Editing a nanobody against a Pontibacter DUF4352 protein

The target was a DUF4352 domain-containing protein from Pontibacter.

Target sequence: MKTKLTLTCAIAALAALASCGKKDEVAPKPIAVDKTVEFKVFASKDYSKSYQADDEVRIYLSIRRRNKKTLESTVVFDTTFYKKLKELPLESNPITINKKISNVIVEDEWVDIGSGARVGGFGYGGTQPFPEDETVKSIEVEW

Starting nanobody, numbered sequentially along the chain: QVQLQESGGGLVQPGGSLRLSCAASGTIADIIEIGWYRQAPGKERELVASIRKETRPMYAESVEGRFTISRDNVKNTLYLQMNSLKPEDTAMYYCRDFDTDSWGQGTQVTVSS

Structure prediction before any mutation:
């Protein structure tokens, strides 16, 4: 005469545990933040009296968002411009280019910052991540 | 006048590595800009890498990612670490102090199978 009621109580207890799992499944909503990249372009010295004064430096600046799961990238900012070395300011008064990236969700995406400077084939270039715990990143592009 | 002496060249197979050294008679930490040039037979001397106080190293595009310039102020020496060497890296390599326009005698690098 042990009835299906005893089995039903055990099943009900397991169902109650399954119902409590709902609270554990609610993840915090990912926080979107705005980020800013400050590009500062300048010369390490005054090139106006250099034999290289009329050489052209190619400046490349870029910002991309890259999805952490799919690895797909979206261009936020991508520019190339040329300056004669004599036209580059010193660090005290740099060419400044500020770019805002809206609604970055650091759990879902990387922000990749590209920069480079070249005279002919000589110079430097590369990418670096925007640090996830920062909202402003300054990038110096020095020649 | 600063005197510069290169060393560390030699014969290496493709894909190999070499580290060039440039010893300076003056204080290398006081040199604002110093670097490496190379000259292959029949070609003009070309800038390969340079390093300046308070700036990042610069490279020719053909060597970027494979070569690393550095200086050791304690040993008073400029280095060029050359990895993944190719036959087209075959050249006489020269150290240059840009401040005084001083050159070393050169060290030969030959990349051949």
């Amino acid at each position: 005469m042990k009835t299906k009621l005893t089995l039903t109580c055990a099943i009900a207890a397991l169902a109650a545990l399954a119902s409590c799992g709902k609270k554990d499944e609610v993840a915090p909503k990912p926080i979107a933040v705005d980020k800013t990249v400050e590009f500062k372009v300048f010369a390490s010295k005054d090139y106006s009296k250099s034999y290289q004064a009329d050489d052209e430096v190619r400046i490349y600046l870029s910002i991309r968002r890259r999805n952490k799961k799919t690895l797909e990238s979206t261009v936020v900012f991508d520019t190339t411009f040329y300056k004669k070395l004599k036209e580059l300011p010193l660090e005290s008064n740099p060419i400044t280019i500020n770019k805002k990236i809206s609604n970055v969700i650091v759990e879902d995406e990387w922000v990749d910052i590209g920069s480079g400077a070249r005279v002919g084939g000589f110079g430097y270039g590369g990418t670096q991540p925007f640090p996830e715990d920062e909202t402003v990143k300054s990038i110096e592009v020095e020649w | 006048q600063v005197q510069l002496q290169e060393s560390g060249g030699g014969l290496v197979q493709p894909g190999g590595s070499l580290r060039l050294s440039c010893a300076a008679s003056g204080t290398i930490a006081d040199i604002i800009e110093i670097g490496w040039y190379r000259q292959a037979p029949g070609k003009e001397r070309e800038l390969v890498a340079s390093i300046r106080k308070e700036t990042r190293p610069m490279y020719a595009e053909s060597v970027e990612g494979r070569f690393t310039i550095s200086r050791d102020n304690v040993k008073n020496t400029l280095y060029l670490q050359m990895n993944s060497l190719k036959p087209e890296d075959t050249a006489m390599y020269y150290c240059r102090d840009f401040d005084t326009d001083s050159w070393g005698q050169g060290t030969q690098v030959t990349v051949s199978s």

Every structure and outcome here came from computation, not from measurement.

1. The first candidate was E33Y/R56I. In the binder, E33 of CDR1 had only grazed target K45, while R56 of CDR2 had rested against target Y124. Predicted binding was much weaker than for the parent sequence, here the starting nanobody. The model found no reliable placement for the binder, so neither edit could be singled out.

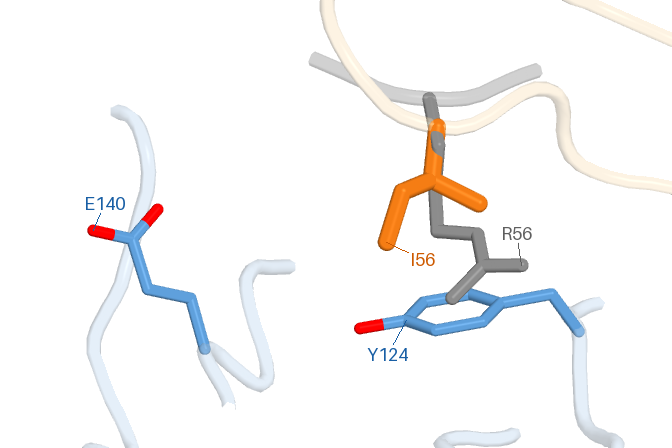
Binder edit R56I is shown near target Y124 and E140, with the old side chain gray, the new one orange and target residues blue. Dashes in these pictures mark polar contacts in a single prediction; a bond that most other predictions lack is treated as absent in the text.

2. S50K/E54S changed two CDR2 residues: S50 had brushed target F122, and E54 had made no lasting contact. Predicted binding was stronger, and this became the parent sequence. K50 packed against target F122 and S54 hydrogen-bonded to target E142. Binder R56 also gained a hydrogen bond to target S115, while binder E61 stopped packing against target R118. Lysine's long hydrocarbon stem may have covered the aromatic ring, and serine probably suited the acidic E142 better than glutamate, but the edits were not tested separately.

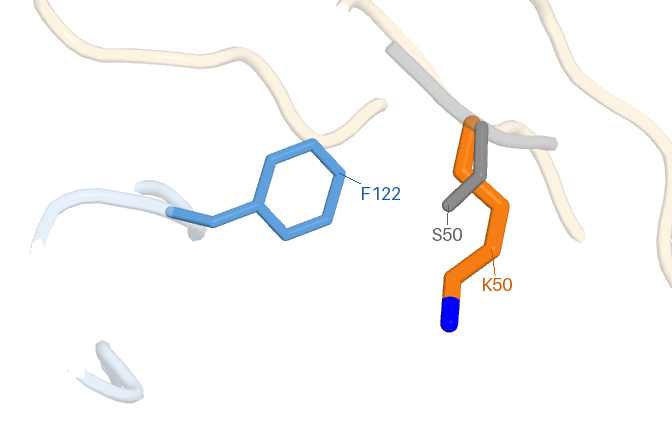
Binder edit S50K is shown beside target F122.

3. Next came M58F/Y59W in CDR2. M58 had nestled against target F122, G123, Y124 and W143, and Y59 had shared a backbone hydrogen bond with G123. By the model, this candidate was far less likely to bind. It had no dependable pose, leaving unclear which larger side chain was responsible.

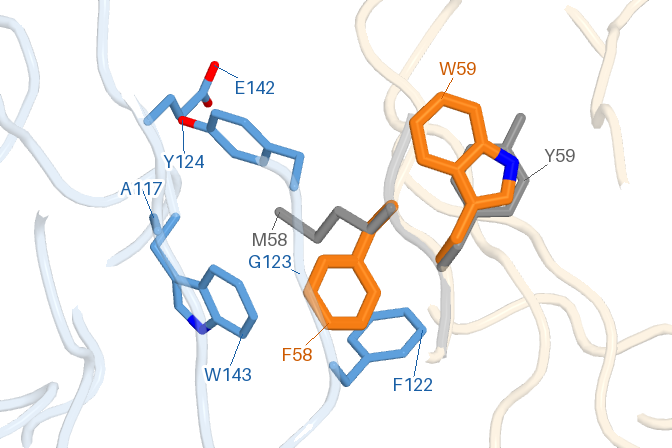
Binder edits M58F/Y59W are overlaid on the parent sequence's pose near target F122, G123, Y124 and W143.

4. R56I/P57Q replaced an arginine that had packed against target Y124 and hydrogen-bonded to target S115 and the E140 backbone, plus a proline that had skimmed target G123 and Y124. The pair was predicted to be deleterious. I56 lay against target Y124 and E142, and Q57 remained peripheral. Isoleucine's side chain cannot donate hydrogen bonds, which plausibly explained the loss.

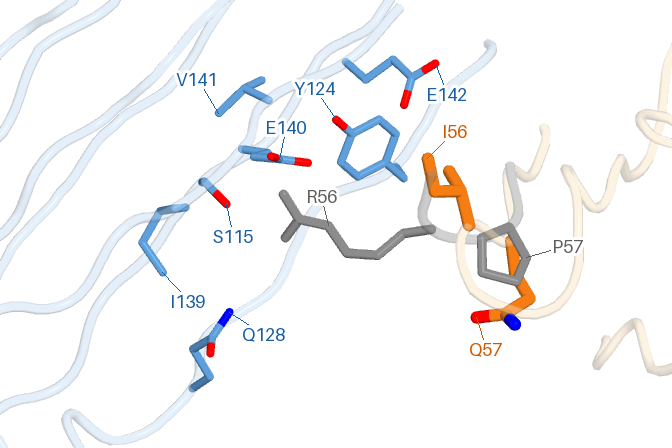
Binder edits R56I/P57Q appear with target S115, Y124, E140 and E142.

5. M58F alone altered the methionine lying against target F122, G123, Y124 and W143. Predicted binding was much weaker, and no trustworthy pose emerged to explain why. A rigid ring may have been harder to accommodate than flexible methionine, given the binder residues around it.

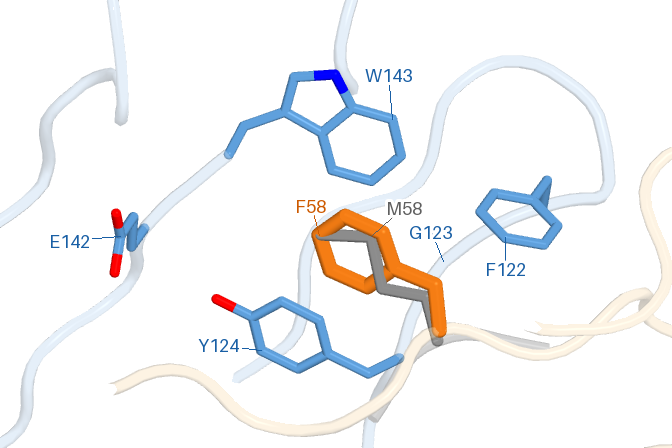
Binder edit M58F is overlaid on the parent sequence's pose beside target F122, G123, Y124 and W143.

6. R52F exchanged a CDR2 arginine that had leaned on target S44. The model judged this candidate less likely to bind. F52 still touched S44, and binder E33 even gained a salt bridge to target K45, so the contacts did not explain the decline.

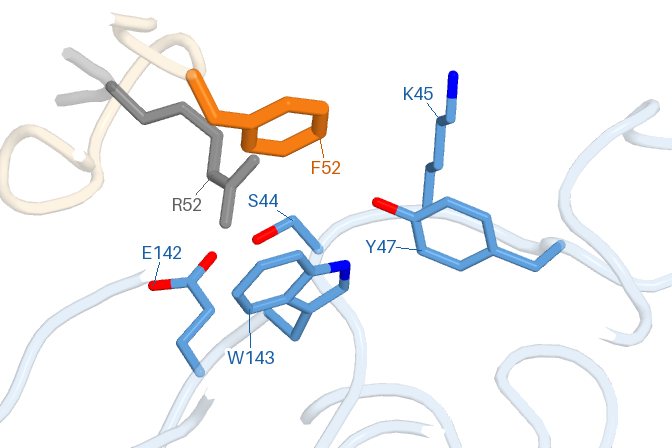
Binder edit R52F is drawn with target S44, K45, Y47, E142 and W143.

7. T55D/R56Y changed adjacent CDR2 residues. T55 had packed against and hydrogen-bonded to target E142, while R56 had engaged target S115, Y124 and E140. The edits were predicted to be strongly deleterious. D55 put a negative charge near E142, and Y56 kept only the Y124 packing. Both repulsion and lost hydrogen bonds probably contributed.

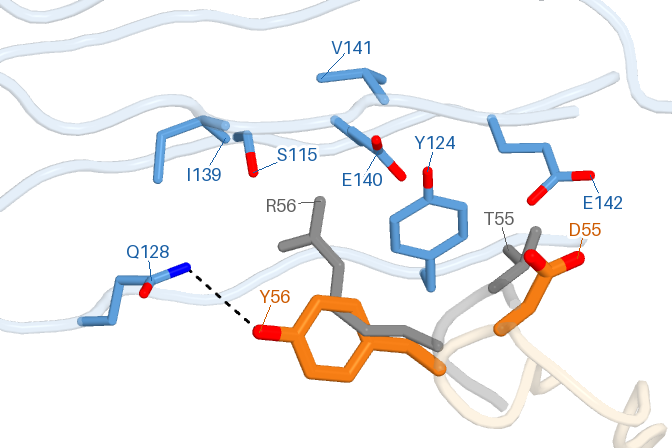
Binder edits T55D/R56Y are shown near target S115, Y124, E140 and E142.

8. K50M/R56Y replaced the lysine on target F122 and the arginine reaching target S115, Y124 and E140. Predicted binding was far weaker. M50 and Y56 kept their respective aromatic partners, and binder E33 gained a salt bridge to target K45. The arginine's missing hydrogen bonds were a likely cause, although removing two positive charges could also have mattered.

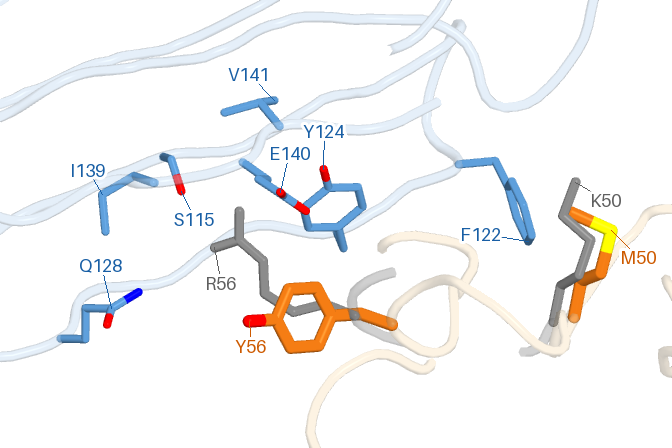
Binder edits K50M/R56Y appear beside target S115, F122, Y124 and E140.

9. R56H/Y59G changed that same arginine and the tyrosine whose backbone had paired with target G123. This candidate was much less likely to bind, by the model. G59 preserved the backbone bond, but H56 held no steady contact. Histidine was perhaps too short to stand in for arginine, and glycine may have loosened the chain.

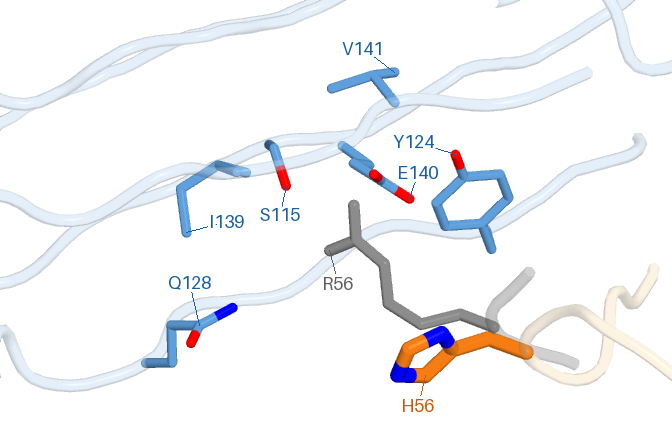
Binder edit R56H is shown with target S115, Y124 and E140.

10. R56S/Y59Q revisited the arginine on target S115, Y124 and E140 and the tyrosine paired with target G123. The model predicted much weaker binding. S56 scarcely reached Y124, whereas Q59 kept the backbone bond, which requires no particular side chain. That suggested the greater loss lay at position 56.

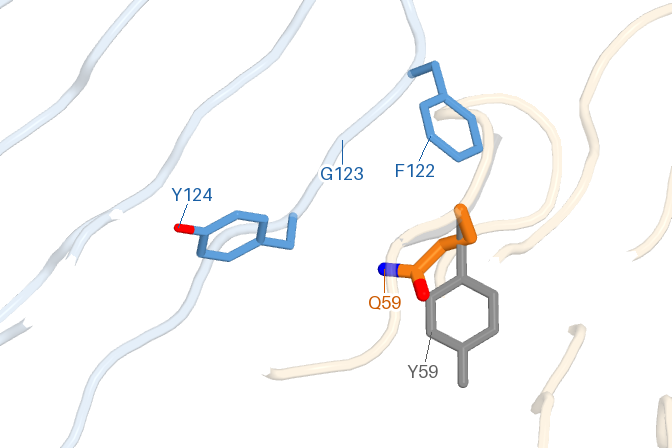
Binder edit Y59Q is drawn beside target F122, G123 and Y124.

11. R52L substituted the arginine resting on target S44. It was predicted to be beneficial and entered the parent sequence. L52 packed against target S44, E142 and W143. In CDR1, I32 met target S44, and E33 formed a salt bridge to target K45 and a hydrogen bond to target Y47. The bonds from binder R56 to target S115 and from binder E61 to target G121 disappeared. Compact, branched leucine apparently fitted this spot better than arginine or phenylalanine.

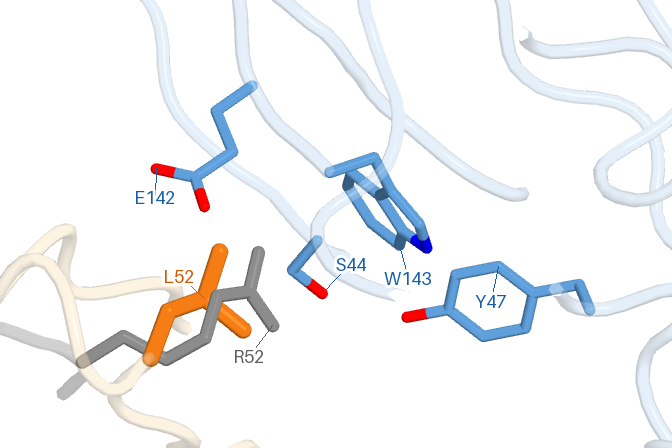
Binder edit R52L appears among target S44, Y47, E142 and W143.

12. R56M/R96N removed two arginines. R56 had contacted target Y124 and the E140 backbone, and R96 in CDR3 had hydrogen-bonded to target Y51. Against the new parent sequence, predicted binding was much weaker. M56 retained only the Y124 packing, and N96 made no lasting contact. Binder D99 gained a salt bridge to target K45, but binder I32, E33 and L52 shed contacts. Losing the arginines' hydrogen bonds probably outweighed the gain.

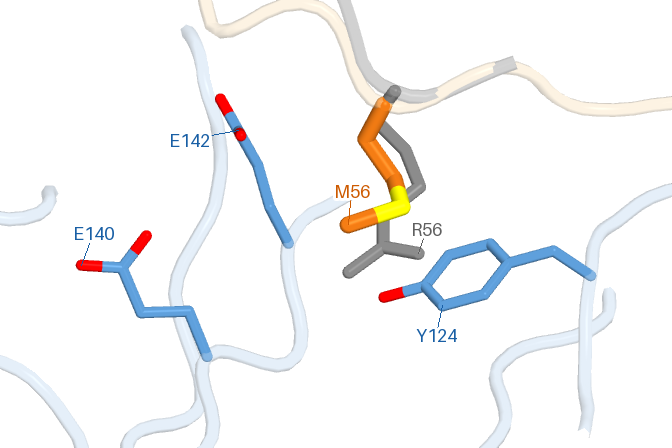
Binder edit R56M is shown near target Y124, E140 and E142.

13. P57K/M58F changed a proline that had grazed target Y124 and the methionine on target F122, G123, Y124 and W143. The model rated this candidate more likely to bind, and it became the parent sequence. F58 kept all of methionine's partners, while K57 hardly touched the target. Binder E61 regained its backbone bond to target G121, although binder I32, E33 and L52 lost contact with target S44, Y47 and W143, respectively. Since M58F alone had been predicted to be strongly deleterious in candidate 5, removing the rigid proline, the earlier R52L, or both may have let the ring settle.

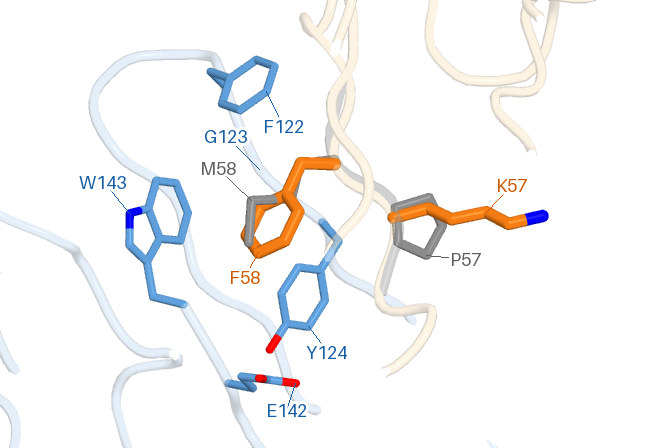
Binder edits P57K/M58F are drawn with target F122, G123, Y124 and W143.

14. E33L/R56L replaced the glutamate salt-bridged to target K45 and the arginine on target Y124 and E140. Predicted binding was far weaker, with no credible pose. Leucine side chains could supply neither the salt bridge nor the hydrogen bond, a plausible reason for the drop.

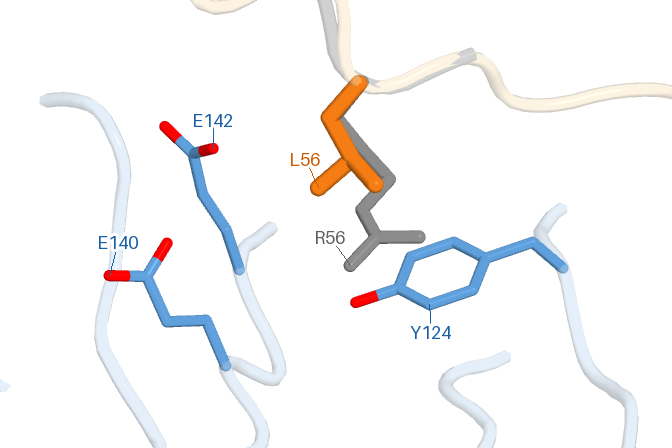
Binder edit R56L is overlaid on the parent sequence's pose near target Y124, E140 and E142.

15. E33V/F58V altered the partner of target K45 and the ring covering target F122, G123, Y124 and W143. The combination was predicted to be highly deleterious, and the model could not place the binder with confidence. Valine may have been too small at 58, but the lost charge at 33 could also have been responsible.

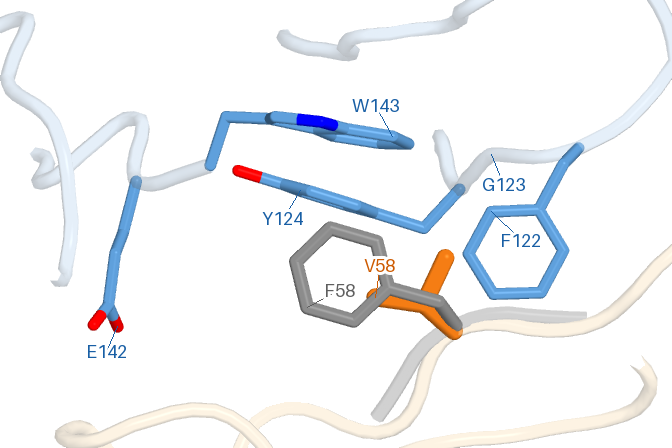
Binder edit F58V appears beside target F122, G123, Y124 and W143.

16. F58H swapped the ring on target F122, G123, Y124 and W143 for another aromatic ring. Predicted binding was weaker. H58 touched the same residues and CDR1 gained contacts with target S44, K45 and Y47, so contacts alone gave no explanation. Smaller, more polar histidine probably suited this hydrophobic patch less well.

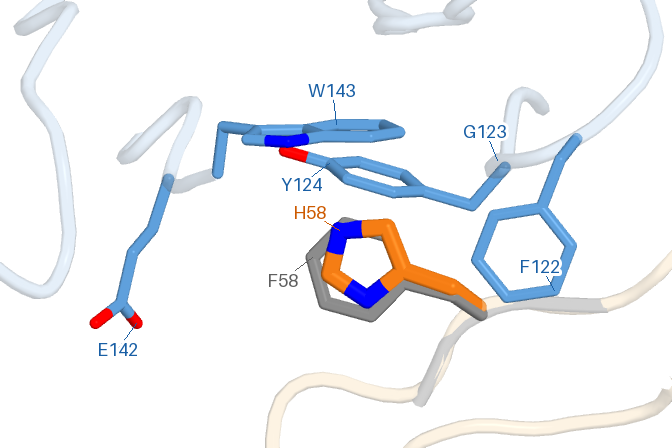
Binder edit F58H is shown against target F122, G123, Y124 and W143.

Candidate 13 was the best overall, carrying S50K/R52L/E54S/P57K/M58F. Its interface was modelled with confidence, and its predicted binding was much stronger than the starting nanobody's.

Final sequence: QVQLQESGGGLVQPGGSLRLSCAASGTIADIIEIGWYRQAPGKERELVAKILKSTRKFYAESVEGRFTISRDNVKNTLYLQMNSLKPEDTAMYYCRDFDTDSWGQGTQVTVSS

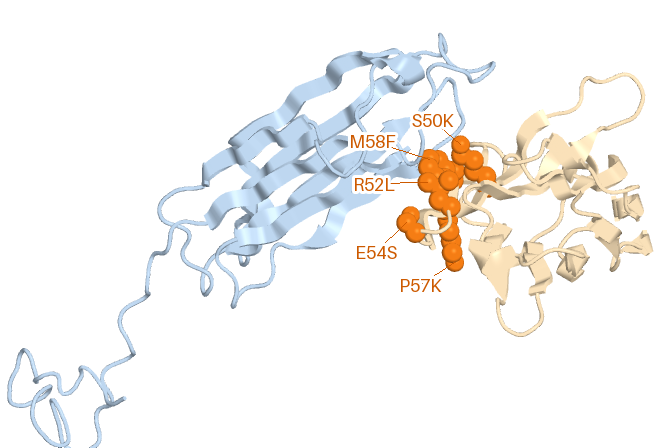
The final complex is shown with the target pale blue, the binder pale orange and side chains that differ from the start as orange spheres.

The predictions favored an interface built around CDR2. Binder L47, K50 and F58 covered target F122, with F58 also reaching Y124 and W143. Position 58 suited a sizeable hydrophobic side chain, though phenylalanine was favored only alongside L52 and K57. At 52, leucine outdid arginine and phenylalanine.

Polar contacts surrounded this core. Binder R56 combined packing on target Y124 with a hydrogen bond to the E140 backbone, and the small, polar binder S54 bonded to target E142. The backbones of binder Y59 and E61 paired with target G123 and G121, while acidic binder E33 and E64 met target K45 and R118.

The predictions argued against acidic side chains near target E142, small or polar ones at binder position 58, and replacing binder R56 or E33, although those two were never edited alone.